Client: The target is a DUF1878 domain-containing protein from Anaerobacillus: METNEEKILKLEFYQELLLSVTNTAYPFYSLIINNKLSKKEVEEIFYLCKHLNNEYEKQKEEGFVTFFPLLTHFVGMLNYKLDPFQTLGALHDQGIYRDLTNELIKASKQT

The starting design is a 90-residue minibinder: MEEKEKAIKALKKAIKEFLKEAKEKLEELEEEEEGNIEEKLLIKVAIEVLRKLLKELDDGGVENVEKVIKKLKRLIAILIIYAEMQKENQ

The two are predicted to dock like this:
Amino acid sequence: METNEEKILKLEFYQELLLSVTNTAYPFYSLIINNKLSKKEVEEIFYLCKHLNNEYEKQKEEGFVTFFPLLTHFVGMLNYKLDPFQTLGALHDQGIYRDLTNELIKASKQT
Amino acid sequence: MEEKEKAIKALKKAIKEFLKEAKEKLEELEEEEEGNIEEKLLIKVAIEVLRKLLKELDDGGVENVEKVIKKLKRLIAILIIYAEMQKENQ
């Protein structure tokens, strides 16, 4: 019969494995968990990204090739709990608005 | 309590002054026939962010002060970077 202490150690190990999978495969969700964002806060982040993506598509259609103002909007409005540049990387690596986030990462490197 | 309300008042005043300066700059840029489209869009974005930050203070008051300060610092930092880039391109 497994002791309570042995059960606790096993649960701690499973937790470490789950975090490792999340950090590697789902880096944005990892930021959410590690920074303790609520569901409402996450929905607001997605709303911000959706808005910026709509503007990105319009500007791209109009012939824009650089997007520093969109980066400025993201940086100025992103939830205060998250670092903007770390979040861009995490969103991009997880495939969330990949084209938008790629262009915003490019804009951040111009500085 | 009263100290925090004075801080909110001061922060709102600072944001409103920044908004005034940004709006004046935007009008100046829009009067130029060869205006920089990127700079116009940047100032429009800055105005929108500042308006939303002011609304966050109105809605949440004391509980939003640190949140608004952090976002305002981020906005100022990236605008300074843009200004430095413009000097180097001249």
């Amino acid at each position: 019969m497994e002791t309570n202490e042995e059960k606790i150690l096993k649960l701690e190990f499973y937790q470490e494995l789950l975090l490792s999978v999340t950090n590697t495969a789902y880096p944005f969700y990892s930021l959410i968990i590690n920074n303790k964002l609520s569901k409402k806060e996450v929905e607001e982040i997605f709303y911000l990204c959706k808005h910026l993506n709509n503007e990105y598509e319009k500007q791209k259609e109009e012939g824009f090739v650089t997007f520093f103002p969109l980066l400025t909007h993201f940086v100025g409005m992103l939830n205060y709990k998250l670092d903007p540049f770390q979040t861009l990387g995490a969103l991009h690596d997880q495939g969330i608005y990949r084209d938008l986030t790629n262009e915003l990462i490019k804009a951040s490197k111009q500085t | 309590m009263e100290e925090k309300e004075k801080a909110i008042k001061a922060l709102k005043k600072a944001i409103k002054e920044f908004l005034k300066e940004a709006k004046e700059k935007l009008e100046e840029l829009e009067e130029e026939e060869e205006g920089n489209i990127e700079e116009k869009l940047l100032i429009k974005v800055a105005i929108e962010v500042l308006r939303k930050l002011l609304k966050e203070l109105d809605d949440g008051g004391v509980e939003n002060v640190e949140k608004v300060i952090k976002k305002l610092k981020r906005l100022i930092a990236i605008l300074i970077i843009y200004a430095e880039m413009q000097k180097e391109n001249q």

How does it sit on the target?

Consultant: All the structures and outcomes here are computed, and none has been checked by experiment. The binder lays two helices against the target. From helix 2, Ile37, Leu41, Leu42, Val45 and Val49 cover a strip running from target Phe64 to Met77, and Glu38 hydrogen-bonds to target Thr66. From helix 3, Lys67, Lys70 and Arg74 meet the loop around target Tyr80, while Ile78 and Tyr82 rest against target Phe68.

Client: What does the mutation L72F do?

Consultant: Binder Leu72, in helix 3, has no consistent contact with the target. Predicted affinity rises, and this candidate becomes the template, the design that further mutations build on. The phenylalanine makes no lasting contact either, so the interface doesn't explain the gain. It may improve packing within the binder.

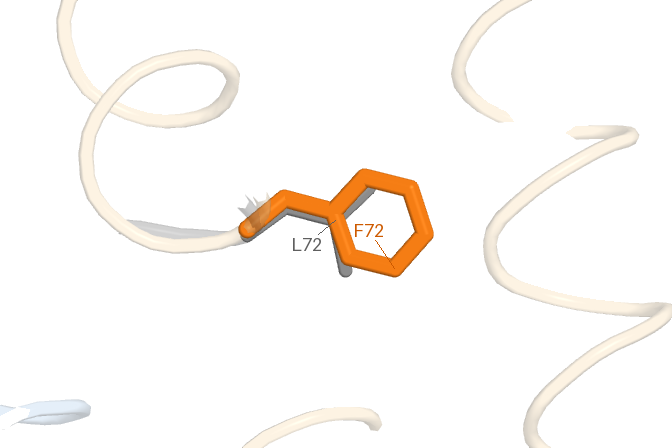
L72F, with no target residue near enough to draw; close-ups show the old side chain in gray, the new one in orange and target residues in blue. Here and below, any dashes link polar atoms that lie close in one sampled model; only those that persist from model to model count as bonds in the text.

Client: And L41V?

Consultant: Leu41, in binder helix 2, lies against target Phe64 and Pro69. The candidate ranks worse. Valine keeps Pro69 but loses Phe64, probably because it is too short.

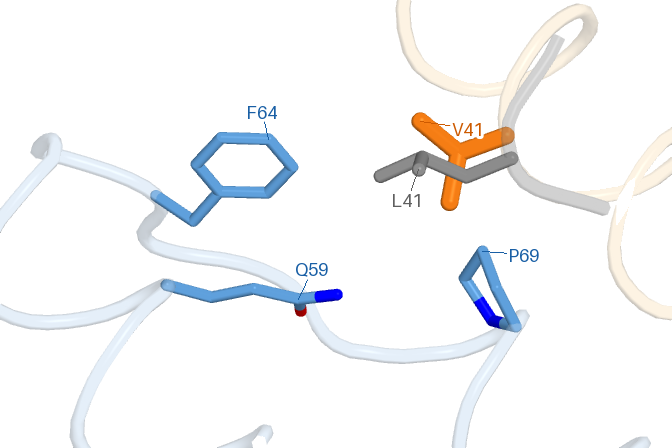
L41V with target Gln59, Phe64 and Pro69.

Client: What about V45F?

Consultant: One turn along, binder Val45 nestles among target Pro69, Thr72 and His73. Predicted affinity falls sharply, and no reliable binding arrangement emerges. The space likely cannot hold an aromatic ring.

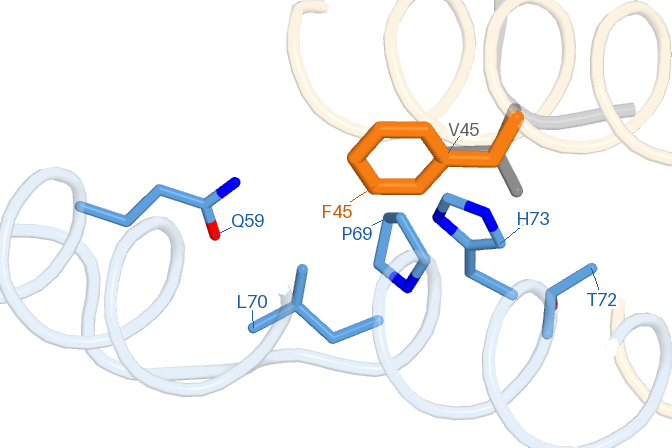
V45F with target Gln59, Pro69, Leu70, Thr72 and His73.

Client: How does E48K fare?

Consultant: Glu48, in binder helix 2, only grazes target His73. This candidate ranks far worse, with its placement uncertain. So faint a contact doesn't explain that, though reversing the charge might upset local electrostatics.

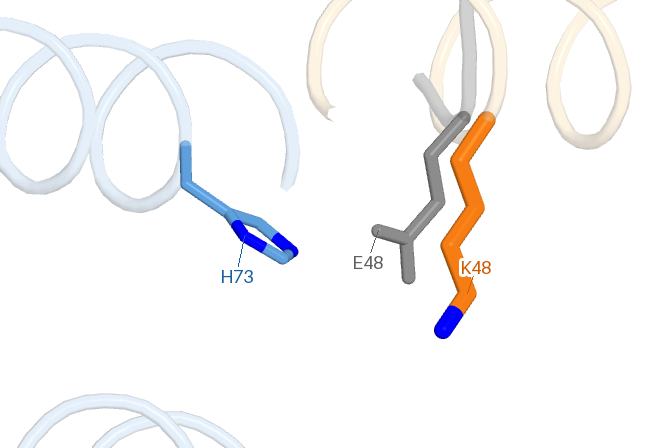
E48K overlaid on the template's pose, beside target His73.

Client: What happens with Y82V?

Consultant: Tyr82, in binder helix 3, leans on target Phe68. There is a large fall in predicted affinity, and the binder cannot be placed with confidence. Valine may be too small to cover that ring.

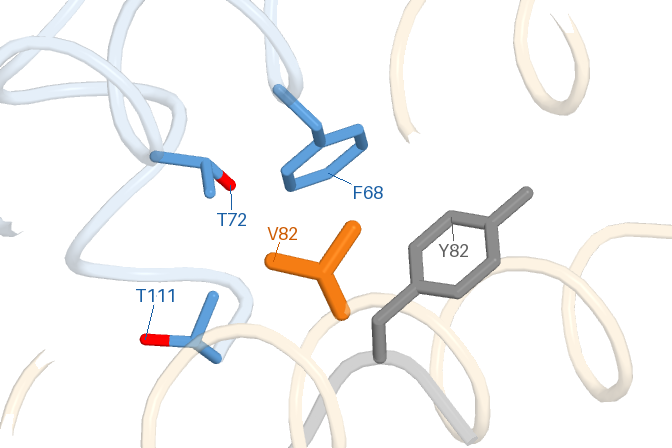
Y82V with target Phe68, Thr72 and Thr111.

Client: And K71Y?

Consultant: Lys71, in binder helix 3, brushes target Gly76, Met77, Leu78 and Tyr80. The candidate ranks much worse and has no dependable pose. A rigid, uncharged ring may suit this spot less than a flexible, positive chain.

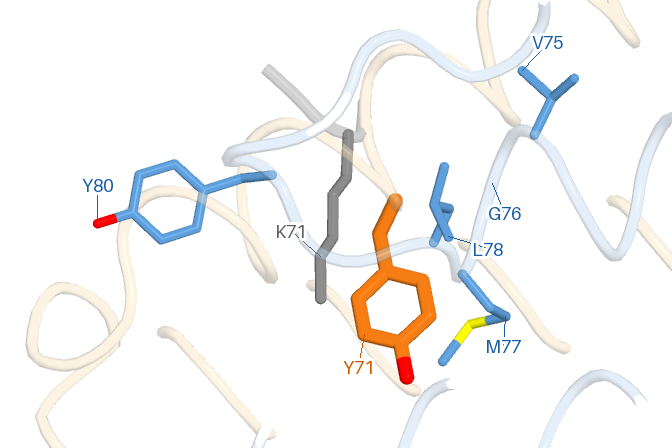
K71Y overlaid on the template's pose, near target Val75, Gly76, Met77, Leu78 and Tyr80.

Client: What does L79A do?

Consultant: Leu79, also in binder helix 3, makes only marginal contact with target Thr72. Predicted affinity falls steeply, leaving the docking unclear. The contact alone doesn't account for this; perhaps leucine supports the binder's own helical packing.

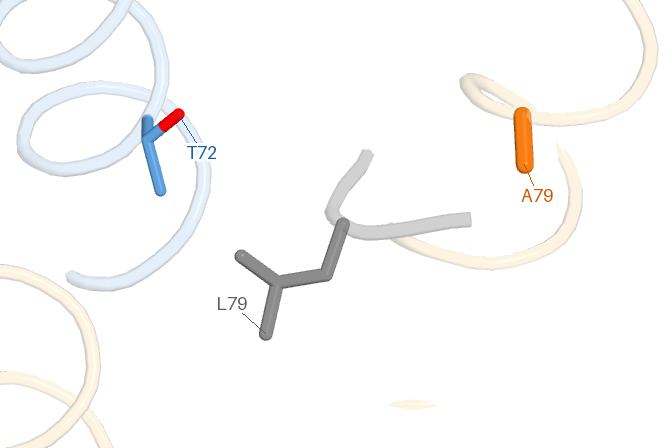
L79A superimposed on the template's pose, beside target Thr72.

Client: How about K71L?

Consultant: This again replaces the binder lysine that skims target Gly76, Met77, Leu78 and Tyr80. It ranks far worse, without a trustworthy pose. Since leucine and tyrosine fare alike, losing the charged, hydrogen-donating tip is a likelier cause than ring bulk.

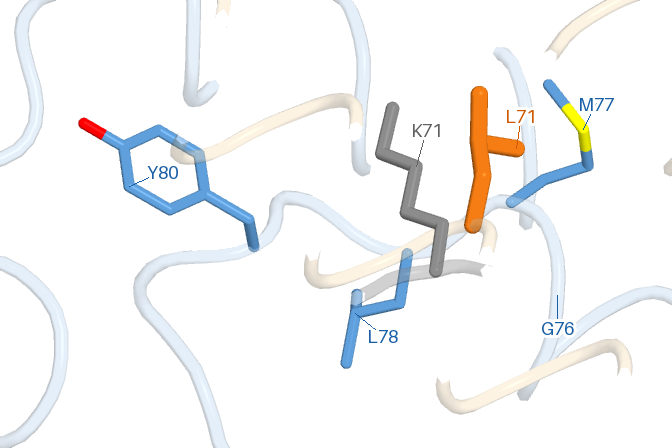
K71L overlaid on the template's pose, near target Gly76, Met77, Leu78 and Tyr80.

Client: And K67Y?

Consultant: A turn earlier, binder Lys67 lies along target Tyr80. Predicted affinity falls a long way, and the complex is poorly defined. Two tyrosines can stack in principle, but lysine's flexibility or charge may matter more here.

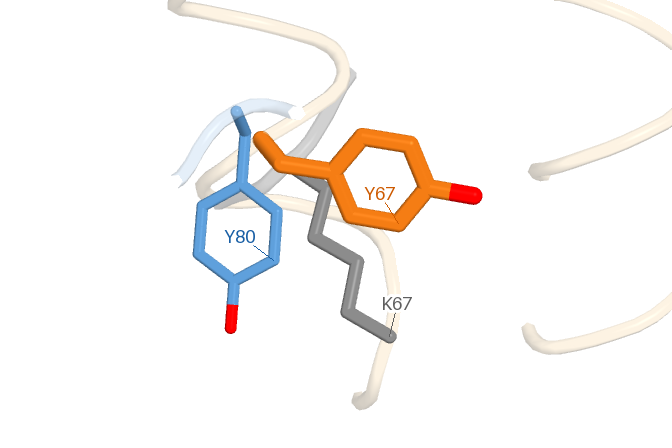
K67Y superimposed on the template's pose, beside target Tyr80.

Client: What comes of L42Q?

Consultant: In the template, Leu42 of binder helix 2 presses against target Pro69 and Thr72. The candidate ranks much worse, with no convincing fit. Burying a polar amide in this largely nonpolar contact is probably costly.

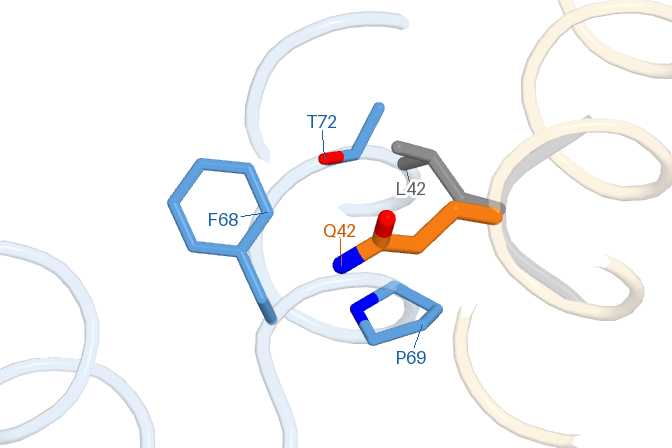
L42Q overlaid on the template's pose, near target Phe68, Pro69 and Thr72.

Client: What about R74V?

Consultant: Arg74, in binder helix 3, touches target Val75 and Pro84 and hydrogen-bonds to the backbone of Leu78, Tyr80 and Leu82. Predicted affinity falls heavily, and the binder's position becomes uncertain. The likely reason is that valine's short side chain can make none of those bonds. The template still carries only L72F.

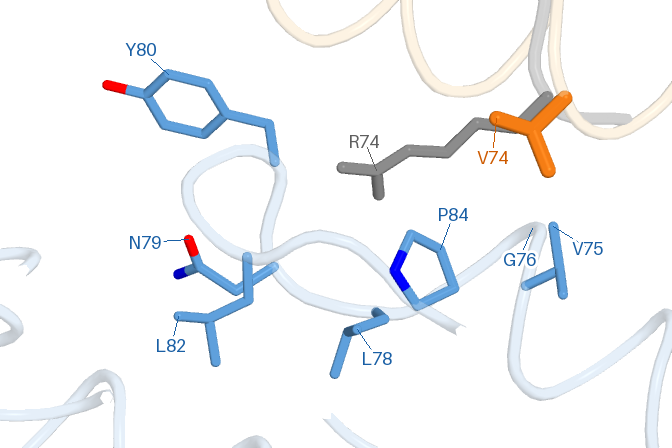
R74V overlaid on the template's pose, with target residues including Val75, Leu78, Tyr80, Leu82 and Pro84.

Client: And K71R?

Consultant: Binder Lys71, as before, lightly touches the target from Gly76 to Leu78 and at Tyr80. This candidate ranks better and becomes the template. Arg71 hydrogen-bonds to the backbone of target Met77 and Leu78, while binder Arg74 gives up its bond to Leu78. Arginine keeps the charge that tyrosine and leucine remove, and its longer reach probably brings donors closer to the carbonyls where the target's helix ends.

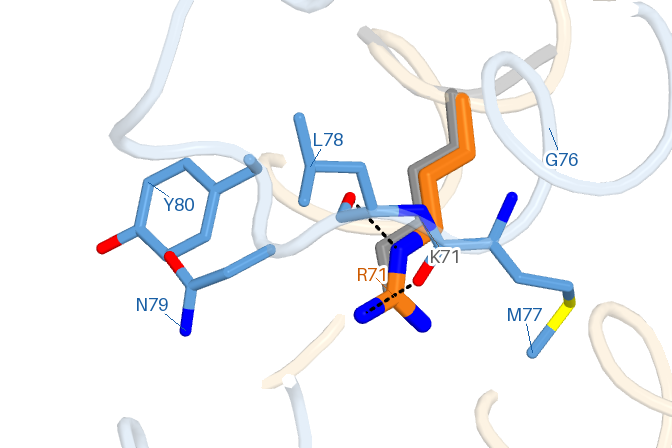
K71R with target Gly76, Met77, Leu78, Asn79 and Tyr80.

Client: How does L53Y fare?

Consultant: Leu53, in binder helix 2, has no persistent target contact. Predicted affinity rises, so the mutation joins the template. Tyr53 settles against target Gly76 and hydrogen-bonds to its backbone. Binder Arg71 now also rests on Gly76, and binder Met85 on target Gln110. Glycine leaves its backbone accessible, which plausibly suits tyrosine's ring and hydroxyl.

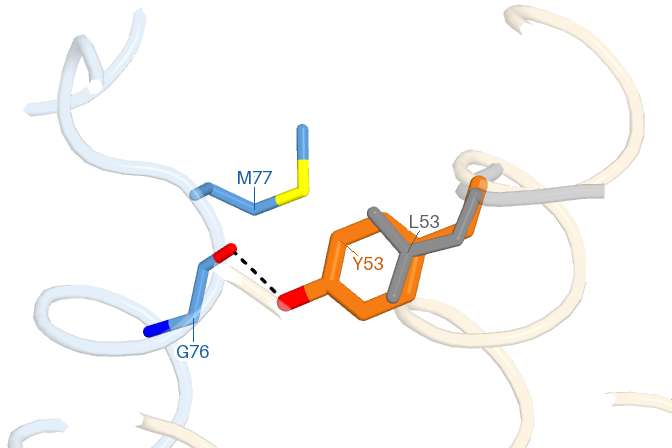
L53Y with target Gly76 and Met77.

Client: What does L41W do?

Consultant: In this template, binder Leu41 touches just target Pro69. Predicted affinity is essentially unchanged, so leucine stays. Tryptophan spreads over target Gln59, Phe64, Phe67, Pro69 and Leu70, but binder Val45 loses target Thr72. The gains and the loss may cancel, and a wider footprint need not improve a design.

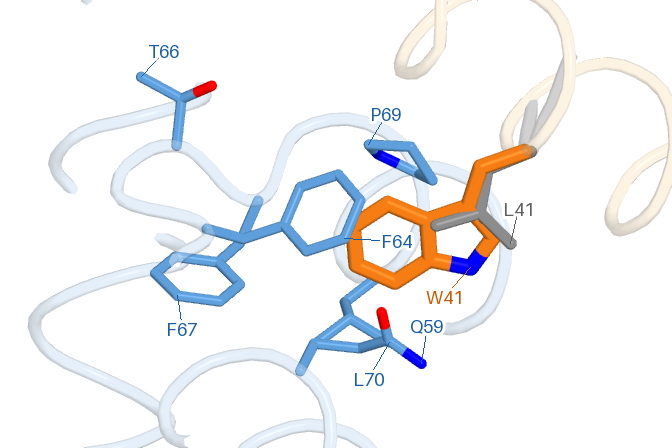
L41W with target Gln59, Phe64, Thr66, Phe67, Pro69 and Leu70.

Client: And Y82I?

Consultant: Binder Tyr82 still leans on target Phe68. The candidate ranks about level with the template and isn't kept. Isoleucine holds that contact. Binder Leu75 and Leu79 pick up target Gly76 and Thr72 respectively, while binder Leu42 and Ile78 lose Phe68. A ring seems dispensable given enough nonpolar bulk, although Y82V sits on an earlier template, so the comparison is imperfect.

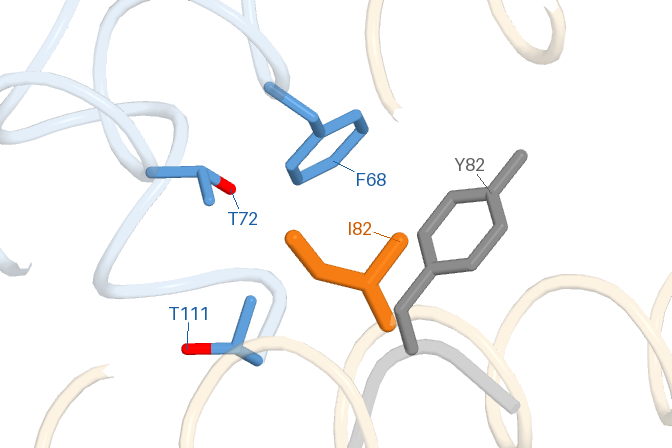
Y82I with target Phe68, Thr72 and Thr111.

Client: What about V49L?

Consultant: Val49, in binder helix 2, sits against target His73, Gly76 and Met77. Predicted affinity falls, and valine stays. Leucine touches the same residues, but binder Tyr53 and Arg71 lose their packing against Gly76. The larger side chain may nudge them away. That apparently outweighs a new contact between binder Glu66 and target Tyr80, and renewed bonds from Arg71 to the backbone of target Met77 and Leu78.

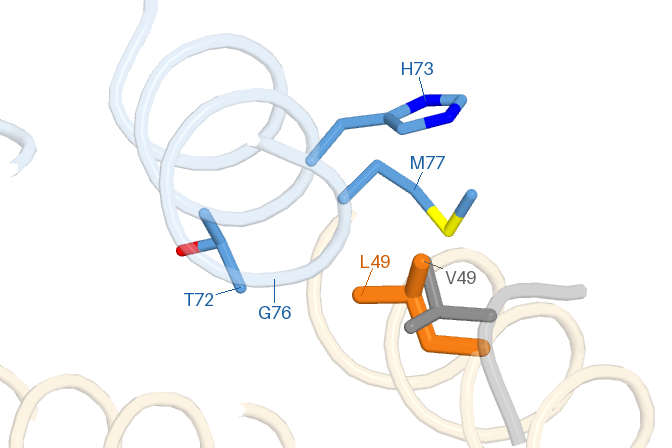
V49L with target Thr72, His73, Gly76 and Met77.

Client: Which design comes out best overall?

Consultant: The one carrying L53Y/K71R/L72F, which ranks far better than the start and has a confidently predicted interface. In that model, binder Arg71 lies against target Gly76 and Met77 without its earlier backbone bonds, so those bonds are uncertain. The sequence is: MEEKEKAIKALKKAIKEFLKEAKEKLEELEEEEEGNIEEKLLIKVAIEVLRKYLKELDDGGVENVEKVIKRFKRLIAILIIYAEMQKENQ

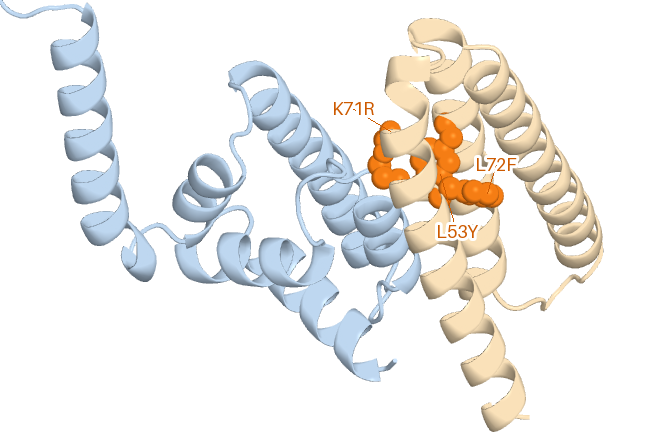
The whole final complex, with the target in pale blue, the binder in pale orange and the L53Y/K71R/L72F side chains as orange spheres.

Client: So what does this target want from a binder?

Consultant: The predictions favor closely fitted nonpolar side chains along the target's Phe68 to Met77 helix. On the binder, that means valine at 45 and 49, leucine at 42, and something larger than valine at 41 and 82. Binder Ile78 also lies in this patch, though no candidate varies it.

Around target Gly76 and the Tyr80 loop, they favor long side chains that can donate hydrogen bonds to the backbone: binder Tyr53, Lys70, Arg71 and Arg74, with Lys67 alongside. They also prefer binder Phe72, Glu48 and Leu79, despite little or no target contact.

They argue against enlarging binder positions 45 or 49, making 42 polar, shrinking 79, reversing the charge at 48, or trading the positive side chains at 67, 71 and 74 for hydrophobic or aromatic ones.